# Mutating a nanobody against a Kibdelosporangium DUF3558 protein

The surface this nanobody covered on the DUF3558 domain-containing protein from Kibdelosporangium was a patchwork of charge and grease. Its strands presented arginines among hydrophobic side chains, while the adjoining loops were rich in acidic residues and prolines.

Target sequence: MTRRVVACLLILAAGCTASPPNEEQDPPPTTHVPAPWRGIPPTRPQIPPLDASRYGDKPCDLFTDEQAKALGYVRERDPLVETDVQRCIRRAEYTTDTTLTILFYPDADHLGRIYRREAEWPANDATARDIGGQPAVSVVLDRQSTCWLVVGLTDTQSVEVRTTNTKSAGCDQATGIAEAIVARLR

Starting nanobody: QVQLQQSGGGLVQAGGSLRLSCAASGRTFDIELMGWFRQAPGKEREFVGGIFWEIGYATYADSVRGRFTISRDDAKATVYLQMNSLKPEDTAVYYCATLKRFGLSWRDQKDLIWGQGTQVTVSS

The two are predicted to dock like this:
Amino acid sequence: MTRRVVACLLILAAGCTASPPNEEQDPPPTTHVPAPWRGIPPTRPQIPPLDASRYGDKPCDLFTDEQAKALGYVRERDPLVETDVQRCIRRAEYTTDTTLTILFYPDADHLGRIYRREAEWPANDATARDIGGQPAVSVVLDRQSTCWLVVGLTDTQSVEVRTTNTKSAGCDQATGIAEAIVARLR
Amino acid sequence: QVQLQQSGGGLVQAGGSLRLSCAASGRTFDIELMGWFRQAPGKEREFVGGIFWEIGYATYADSVRGRFTISRDDAKATVYLQMNSLKPEDTAVYYCATLKRFGLSWRDQKDLIWGQGTQVTVSS
Repeated sequence: MTRRVVACLLILAAGCTASPPNEEQDPPPTTHVPAPWRGIPPTRPQIPPLDASRYGDKPCDLFTDEQAKALGYVRERDPLVETDVQRCIRRAEYTTDTTLTILFYPDADHLGRIYRREAEWPANDATARDIGGQPAVSVVLDRQSTCWLVVGLTDTQSVEVRTTNTKSAGCDQATGIAEAIVARLR
Repeated sequence: QVQLQQSGGGLVQAGGSLRLSCAASGRTFDIELMGWFRQAPGKEREFVGGIFWEIGYATYADSVRGRFTISRDDAKATVYLQMNSLKPEDTAVYYCATLKRFGLSWRDQKDLIWGQGTQVTVSS
């Protein structure tokens, strides 16, 4: 406390060096900077390269309509490829609330952005995973019905699997889907 | 591109409540995160809270946690800020915001699309 105002003394005043005049009322918002990670180390692991460039503009080909249909998911729209994140959005055949989304980052280290707290992530918790030899992180939300799972592919490519409102708990379904994606890339 | 239209706001006594609304139009399926900032006179614009659209999960600044609630109506592409137990310190212009593109971060305010702003004044 006092170190911020007084303990930060001037040299000639024999005290702490504090940047005067900082007001400290409420601290300036660091804004929504989250707390340090619980559950993963602060440094992203090295990513063994697994190039996915051939799937640029084809995020639905990473996990095909036939593979998704076997899990009860159908695609009702074209892939979204006009942004830096390319998305394949599918819904469970019999409900609109259960979804599977494949997000492809063809030119971004999104896994690294998560480790560095540079991407929006809905919790301070994350679980490190190994998906077919690739480093990954996941979070389970919404009473364990929702999973976001990000897999590092190269230093400039990532893929993400999001399952929402699923009947199975946790990340089991997303993990299996991510494993199939990684296997396709080998 | 997404456009944001705000409504609500006004003058209220301390301890009172207000609800703000922010309706999105345009490419609303690109909404990843939508939320609220506020700016008091002479201060920087500060984060109030936001909601991850797909999952409905909201997060809040410490100064408002427990008093403010963010919700969404997916069909109307609208986010709400319910403000309870208002204090004079909550007086500010409130802005709704969303990311310009999917995958960006709120850390850089140039990456945000902003609503027009709504004045909230809390009198003693």

All structures and outcomes here were computed, and none was measured in an assay. Numbering is sequential along each chain and follows no antibody scheme. Each mutant was built on, and compared with, the baseline: the best design up to that point.

## L104N

L104N, in the binder's CDR3, ranked far lower than the starting design. Leu104 had only grazed the target's Glu120, yet with a polar asparagine there the nanobody could not be placed reliably. So slight a contact did not explain the drop.

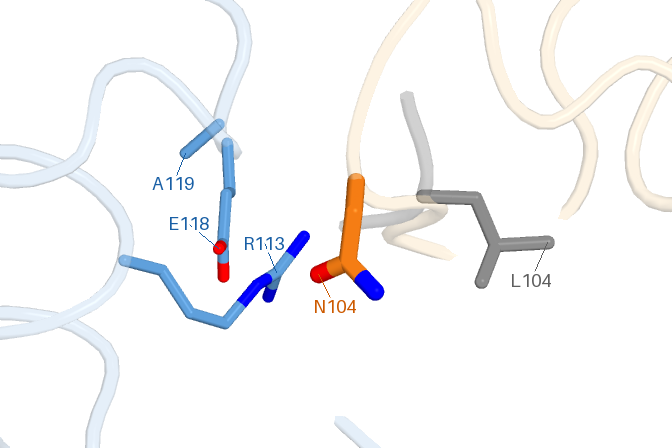
L104N beside Arg113, Glu118 and Ala119, with the old side chain gray, the new one orange and these target residues blue. Each close-up shows one of several predicted models, with close polar atoms joined by dashes; the description keeps to bonds found in a majority of the models.

## F102V

The CDR3 mutation F102V was far inferior by the score. Phe102 had rested against the target's Val85, Arg87 and Leu103, and the mutant had no dependable pose. Valine is also hydrophobic, but it was probably too short to cover this patch.

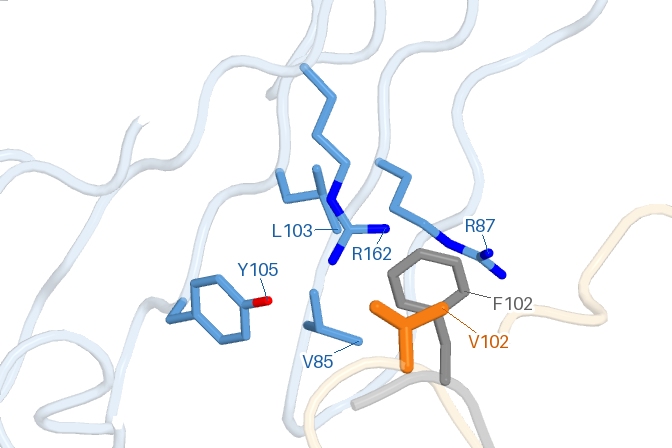
F102V with target residues Val85, Arg87, Leu103, Tyr105 and Arg162.

## L33E

With L33E in CDR1, the design ranked far lower. Leu33 had lain against the target's Glu120, so the mutation would have set one acid beside another. Repulsion is a plausible reason why no convincing complex emerged.

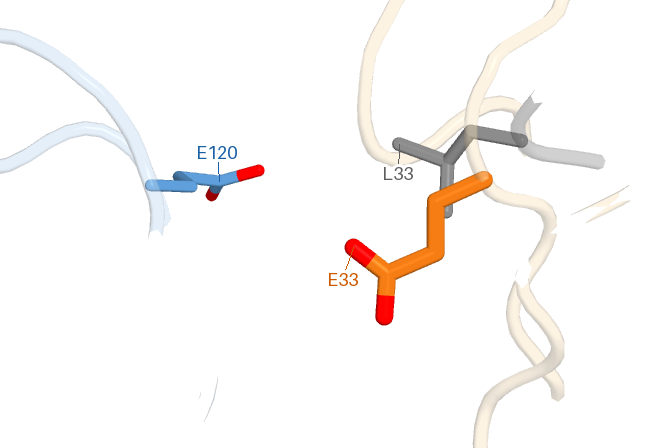
L33E and the target's Glu120.

## Y57Q

Y57Q, in CDR2, ranked about level with the baseline and was not kept. Tyr57 had leaned on the target's Pro122 and hydrogen-bonded to its backbone. In a shifted pose, glutamine kept the hydrogen bond without the packing, suggesting that the ring added little.

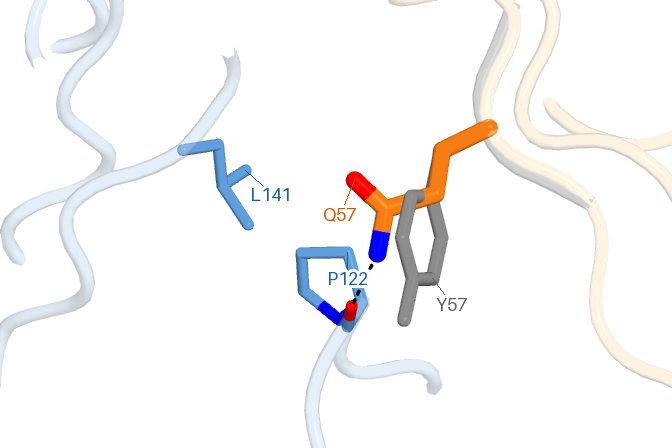
Y57Q near target Pro122 and Leu141, with the old binder overlaid on the new pose.

## F29V, E32Q and F52W

Combining F29V and E32Q in CDR1 with F52W in CDR2 gave a mutant that ranked higher and became the baseline. Val29 kept phenylalanine's contact with the target's Leu80 and added a backbone hydrogen bond to Arg87. Neutral Gln32 gave up glutamate's salt bridge to target Arg162 and found no steady partner. Trp52 met the same target residues as Phe52 (Glu120, Trp121, Pro122 and Trp148), perhaps covering them more fully with its larger ring system.

The pose shifted, bringing binder Arg27 near the like-charged target Arg87 and ending the packing of binder Tyr57 against Pro122. No single mutation could be credited with the gain.

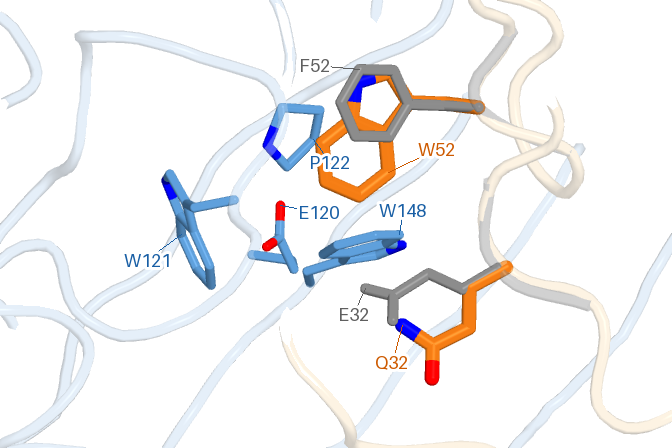
F52W and E32Q with target Glu120, Trp121, Pro122 and Trp148, the old binder overlaid on the new pose.

## Y57R, F102I and L104G

Y57R in CDR2, with F102I and L104G in CDR3, was superior by the score, and all three were carried forward. Where tyrosine had only brushed the target's Glu24 and Pro122, Arg57 lay against Leu141. Ile102 held on to target Val85 and Arg87 but lost Leu103. Gly104 replaced leucine's glancing contact with a backbone-to-backbone hydrogen bond to target Glu120, possibly because a residue without a side chain let the loop approach more closely.

As the pose moved, binder Gln32 gained a hydrogen bond to target Arg162. Binder Arg101 lost its salt bridge with target Asp84 and ended up near the positive Arg113. The contributions of these changes could not be separated.

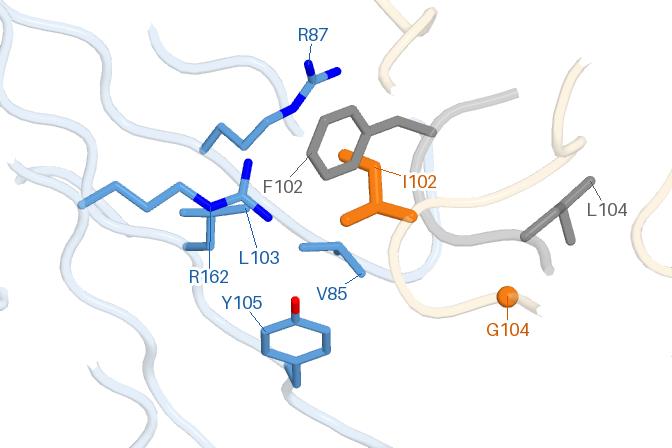
F102I and L104G with target Val85, Arg87, Leu103, Tyr105 and Arg162.

## I102L, G103S and L112R

The CDR3 trio I102L, G103S and L112R ranked far lower and yielded no reliable pose. Ile102 had covered target Val85 and Arg87, Gly103 had skimmed His110, Arg113, Glu118 and Ala119, and Leu112 had no lasting target contact. Serine may have crowded the loop, or leucine's different branching may have fitted poorly.

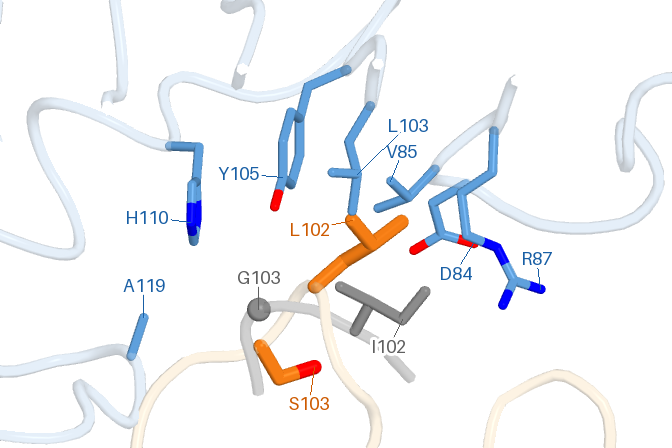
I102L and G103S overlaid on the baseline pose, near target Val85, Arg87, His110 and Ala119.

## D30Q

D30Q, in CDR1, was inferior by the score. Asp30 had formed a salt bridge with the target's Arg87, whereas glutamine rested against Glu82. In the altered pose, binder Arg27 moved away from Arg87 and lost its own salt bridge to Glu82. New packing between binder Ile102 and target Tyr105 apparently did not make up for the lost charge pairing.

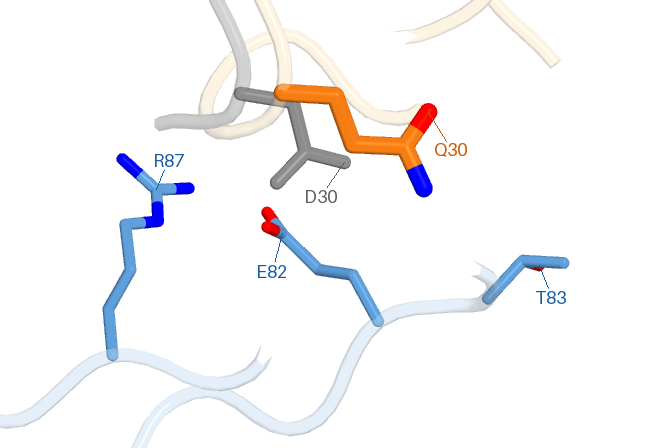
D30Q with the target's Glu82, Thr83 and Arg87.

## W106Y, Q109W and L112M

Together, W106Y, Q109W and L112M in CDR3 ranked far lower, leaving the nanobody's placement uncertain. Trp106 had pressed against the target's Glu120 and bonded to it through the binder backbone, while Gln109 and Leu112 had no steady partners. That made the smaller ring at 106 a natural suspect, though it was never tested alone.

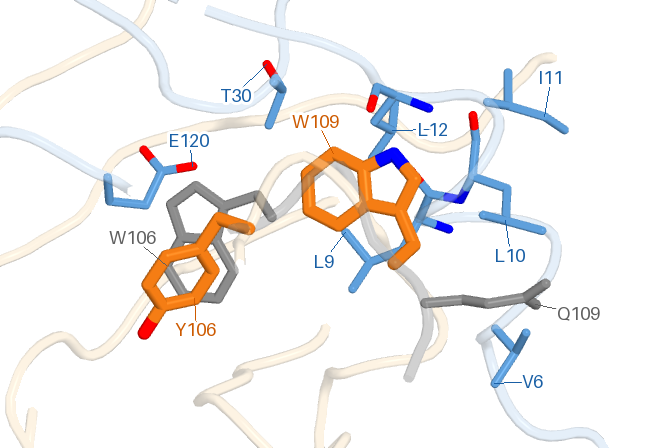
W106Y and Q109W overlaid on the baseline pose, with target residues including Leu9, Thr30 and Glu120.

## W52T, R101L and S105G

The mutant carrying W52T in CDR2 and R101L and S105G in CDR3 was far inferior by the score. No trustworthy pose was found. Threonine could hardly replace tryptophan's broad face against target Trp121, Pro122 and Trp148, and glycine lacked the hydroxyl that Ser105 had offered to Glu120. Any relief from removing Arg101's charge near target Arg113 seemed to be outweighed.

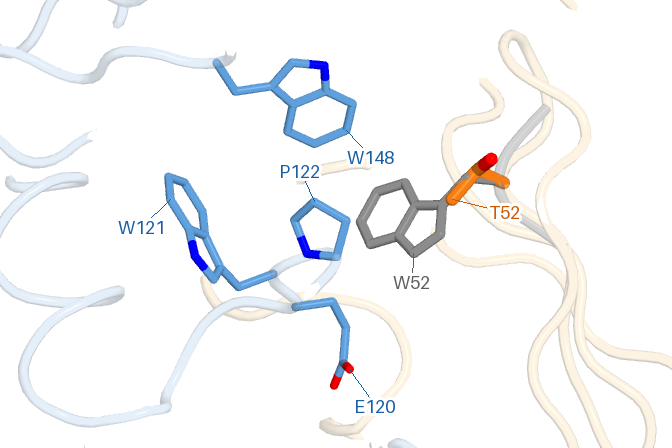
W52T overlaid on the baseline pose, beside target Glu120, Trp121, Pro122 and Trp148.

## W52F, R57K and K100E

W52F and R57K in CDR2, plus K100E in CDR3, ranked far lower and gave no well-defined complex. The CDR2 mutations conservatively shrank the side chains lying against target Trp148 and Leu141, and phenylalanine had already served at 52 in the starting design. Lys100 had no stable target contact, but reversing its charge may have disturbed CDR3 near an acidic surface.

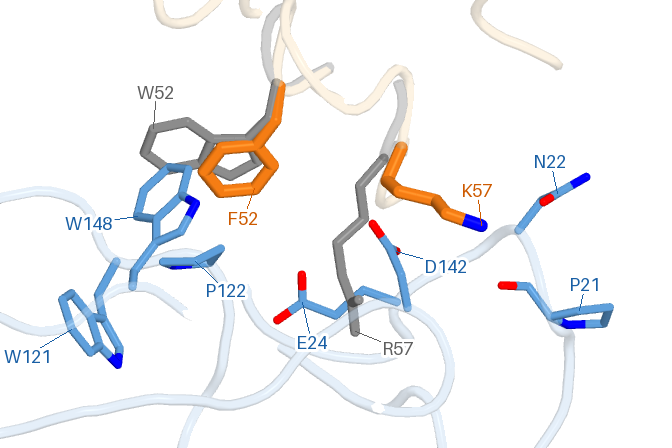
W52F and R57K overlaid on the baseline pose, with target Trp121, Pro122, Asp142 and Trp148.

## Q32F, W52F and R57P

Adding Q32F in CDR1 and W52F and R57P in CDR2 made the design far inferior by the score, with no credible pose. Phe32 could not reproduce glutamine's hydrogen bond to target Arg162, and Phe52 offered less surface to the patch around Trp148. Proline removed the side chain that had reached target Leu141 and may also have strained CDR2.

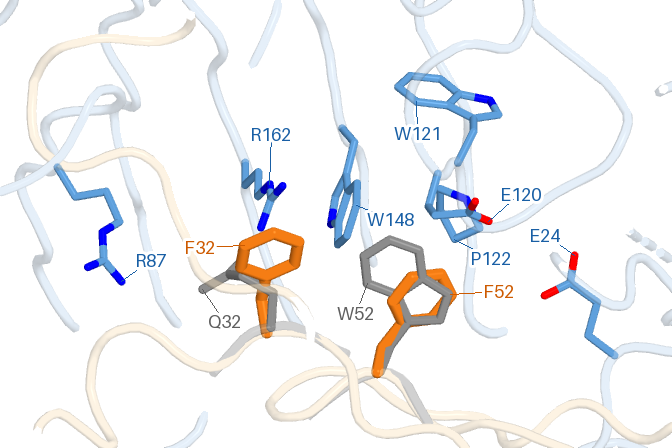
W52F and Q32F overlaid on the baseline pose, with target Arg87, Trp121, Trp148 and Arg162.

## S105Y

On its own, S105Y in CDR3 ranked far lower. The binder's Ser105 had hydrogen-bonded to target Glu120, and the mutant could not be positioned with confidence. Tyrosine also carries a hydroxyl, but at the far end of a ring that probably did not fit.

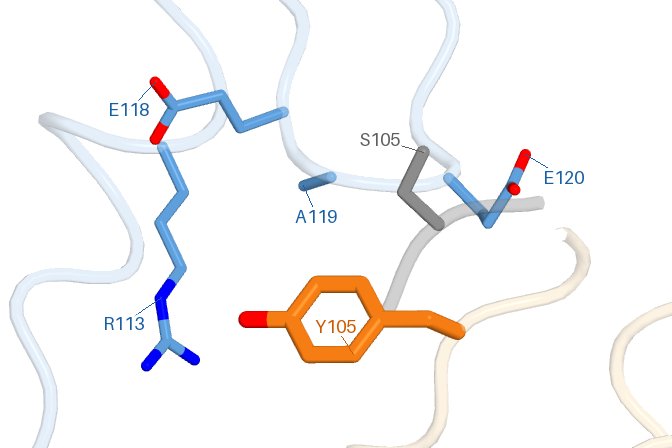
S105Y with target Arg113, Glu118, Ala119 and Glu120.

## L99V

L99V, early in CDR3, left the ranking essentially unchanged and was not adopted. Leucine had made only faint contact with target Glu120, and the shorter valine made no steady contact at all. There seemed to be little to lose.

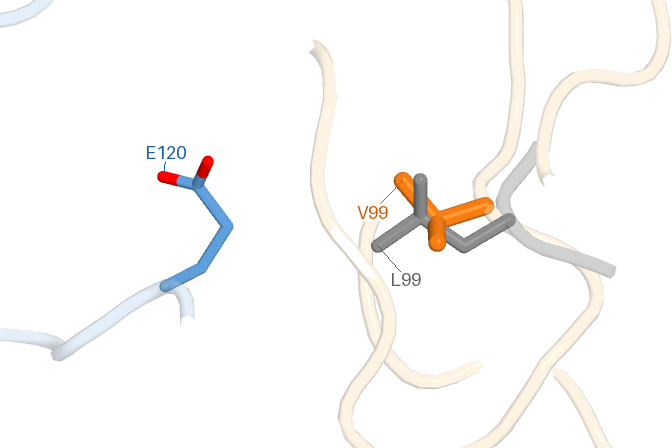
L99V and the target's Glu120.

## L33K, R57Y and I102F

L33K in CDR1, joined by the reversions R57Y in CDR2 and I102F in CDR3, was far inferior by the score. Lys33 traded leucine's packing against target Glu120 for a salt bridge, Tyr57 lost arginine's contact with Leu141, and Phe102 regained Leu103.

The pose shifted too. Binder Val29 reached target Arg77, and binder Arg101 left Arg113 to pair with Asp84 again, but binder Gln32 and Phe37 lost their contacts with target Arg162 and Thr30, respectively. New salt bridges were no guarantee of a higher rank: burying lysine may have cost more than its pairing returned, although these mixed changes did not settle the cause.

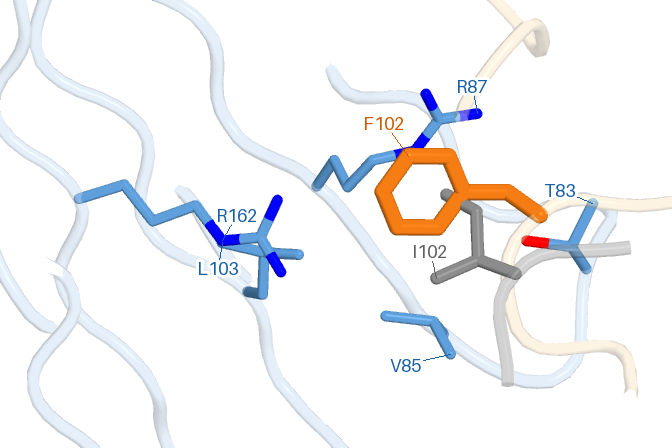
I102F with target Val85, Arg87 and Leu103, the old binder overlaid on the new pose.

## R57Y, G103Y and S105L

R57Y in CDR2 with G103Y and S105L in CDR3 ranked far lower, and the pose was unresolved. The mutations removed the arginine lying against target Leu141 and the hydroxyl bonded to Glu120. They also put bulk at two small CDR3 positions close to the target, which plausibly caused crowding.

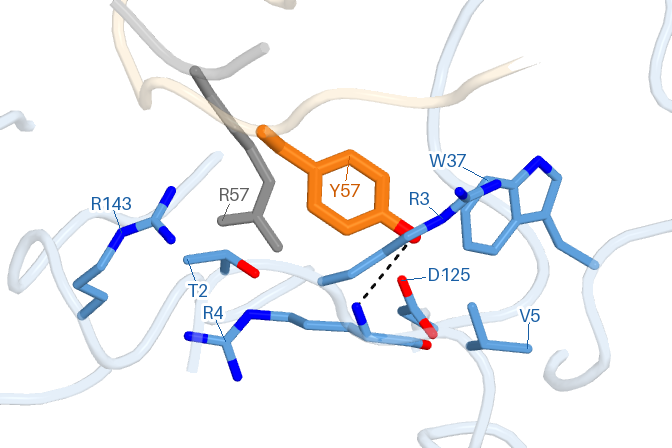
R57Y with target residues including Arg3, Trp37, Asp125 and Arg143.

## L99M

The CDR3 mutation L99M ranked higher and entered the baseline. Where leucine had scarcely reached the target's Glu120, methionine packed against it. Its longer, flexible side chain likely closed a gap that both leucine and valine had left open.

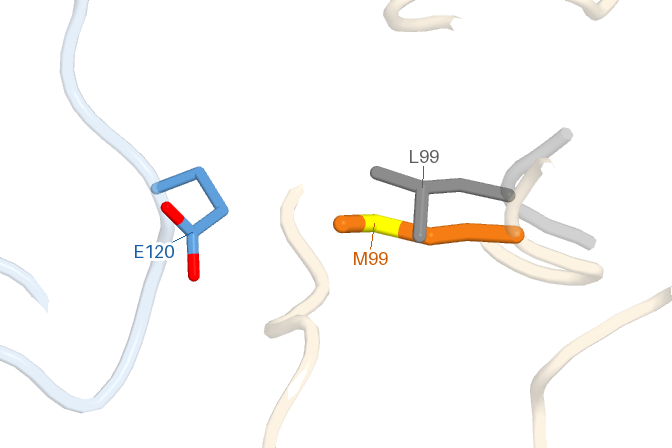
L99M and the target's Glu120.

## R101I, G104T and S105R

R101I, G104T and S105R, all in CDR3, proved far inferior by the score and produced no reliable complex. Isoleucine removed a positive charge near target Arg113, but the other mutations replaced residues that had hydrogen-bonded to target Glu120. Threonine may have restricted the backbone, and arginine, despite its complementary charge, was perhaps too large for serine's place.

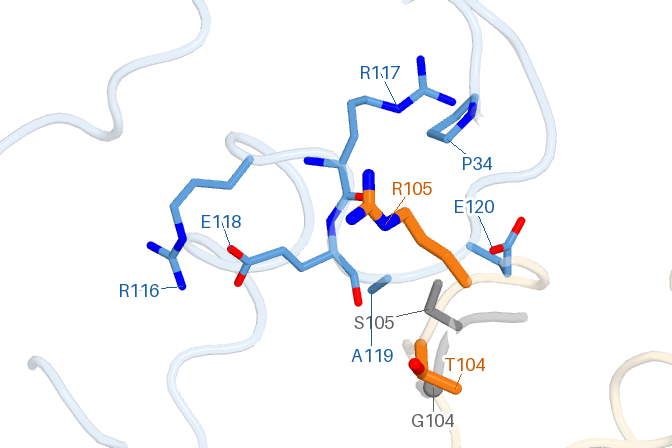
S105R and G104T overlaid on the baseline pose, with target Pro34 and Arg116 through Glu120.

## The resulting nanobody

The best design carried F29V, E32Q, F52W, Y57R, L99M, F102I and L104G. It ranked far higher than the start, and its interface was predicted with confidence.

Final sequence: QVQLQQSGGGLVQAGGSLRLSCAASGRTVDIQLMGWFRQAPGKEREFVGGIWWEIGRATYADSVRGRFTISRDDAKATVYLQMNSLKPEDTAVYYCATMKRIGGSWRDQKDLIWGQGTQVTVSS

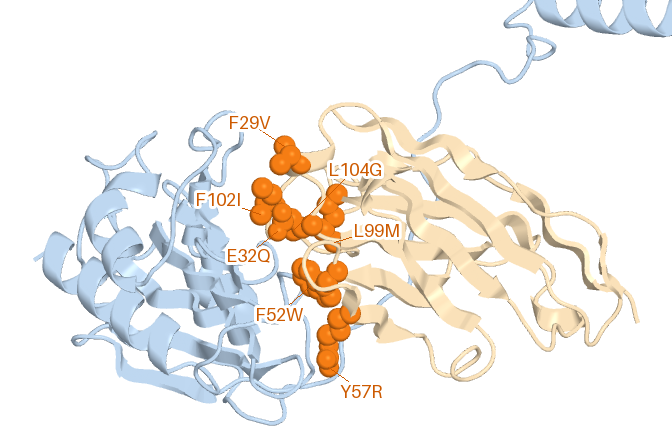
The whole final complex, with the target pale blue, the binder pale orange and side chains that differ from the start as orange spheres.

## What this target wants from a binder

The predictions favored a close fit around the target's Glu120, with packing from binder Leu33, Met99 and Trp106 and hydrogen bonds from Ser105 and the backbones of Gly104 and Trp106. Methionine at 99 was the only improvement traced to a single mutation.

Nearby, they favored a large aromatic at binder position 52 against target Trp121, Pro122 and Trp148, and a hydrophobic residue bigger than valine at 102 against Val85 and Arg87. Trp52 and Ile102 arrived in groups, as did Val29, Gln32, Arg57 and Gly104, so their individual worth remained uncertain. Charge pairs linked binder Arg27, Asp30 and Glu54 to target Glu82, Arg87 and Arg162, respectively, while the framework lay along the target loop from Pro28 to His32.

For predicted binding, the mutations to avoid were an acid at 33, glutamine in place of the acid at 30, valine at 102, asparagine at 104 and a bulky ring at 105. The combined mutants also cautioned, less firmly, against lysine at 33, shrinking Trp52 or Trp106, and enlarging the binder's small residues from 103 to 105.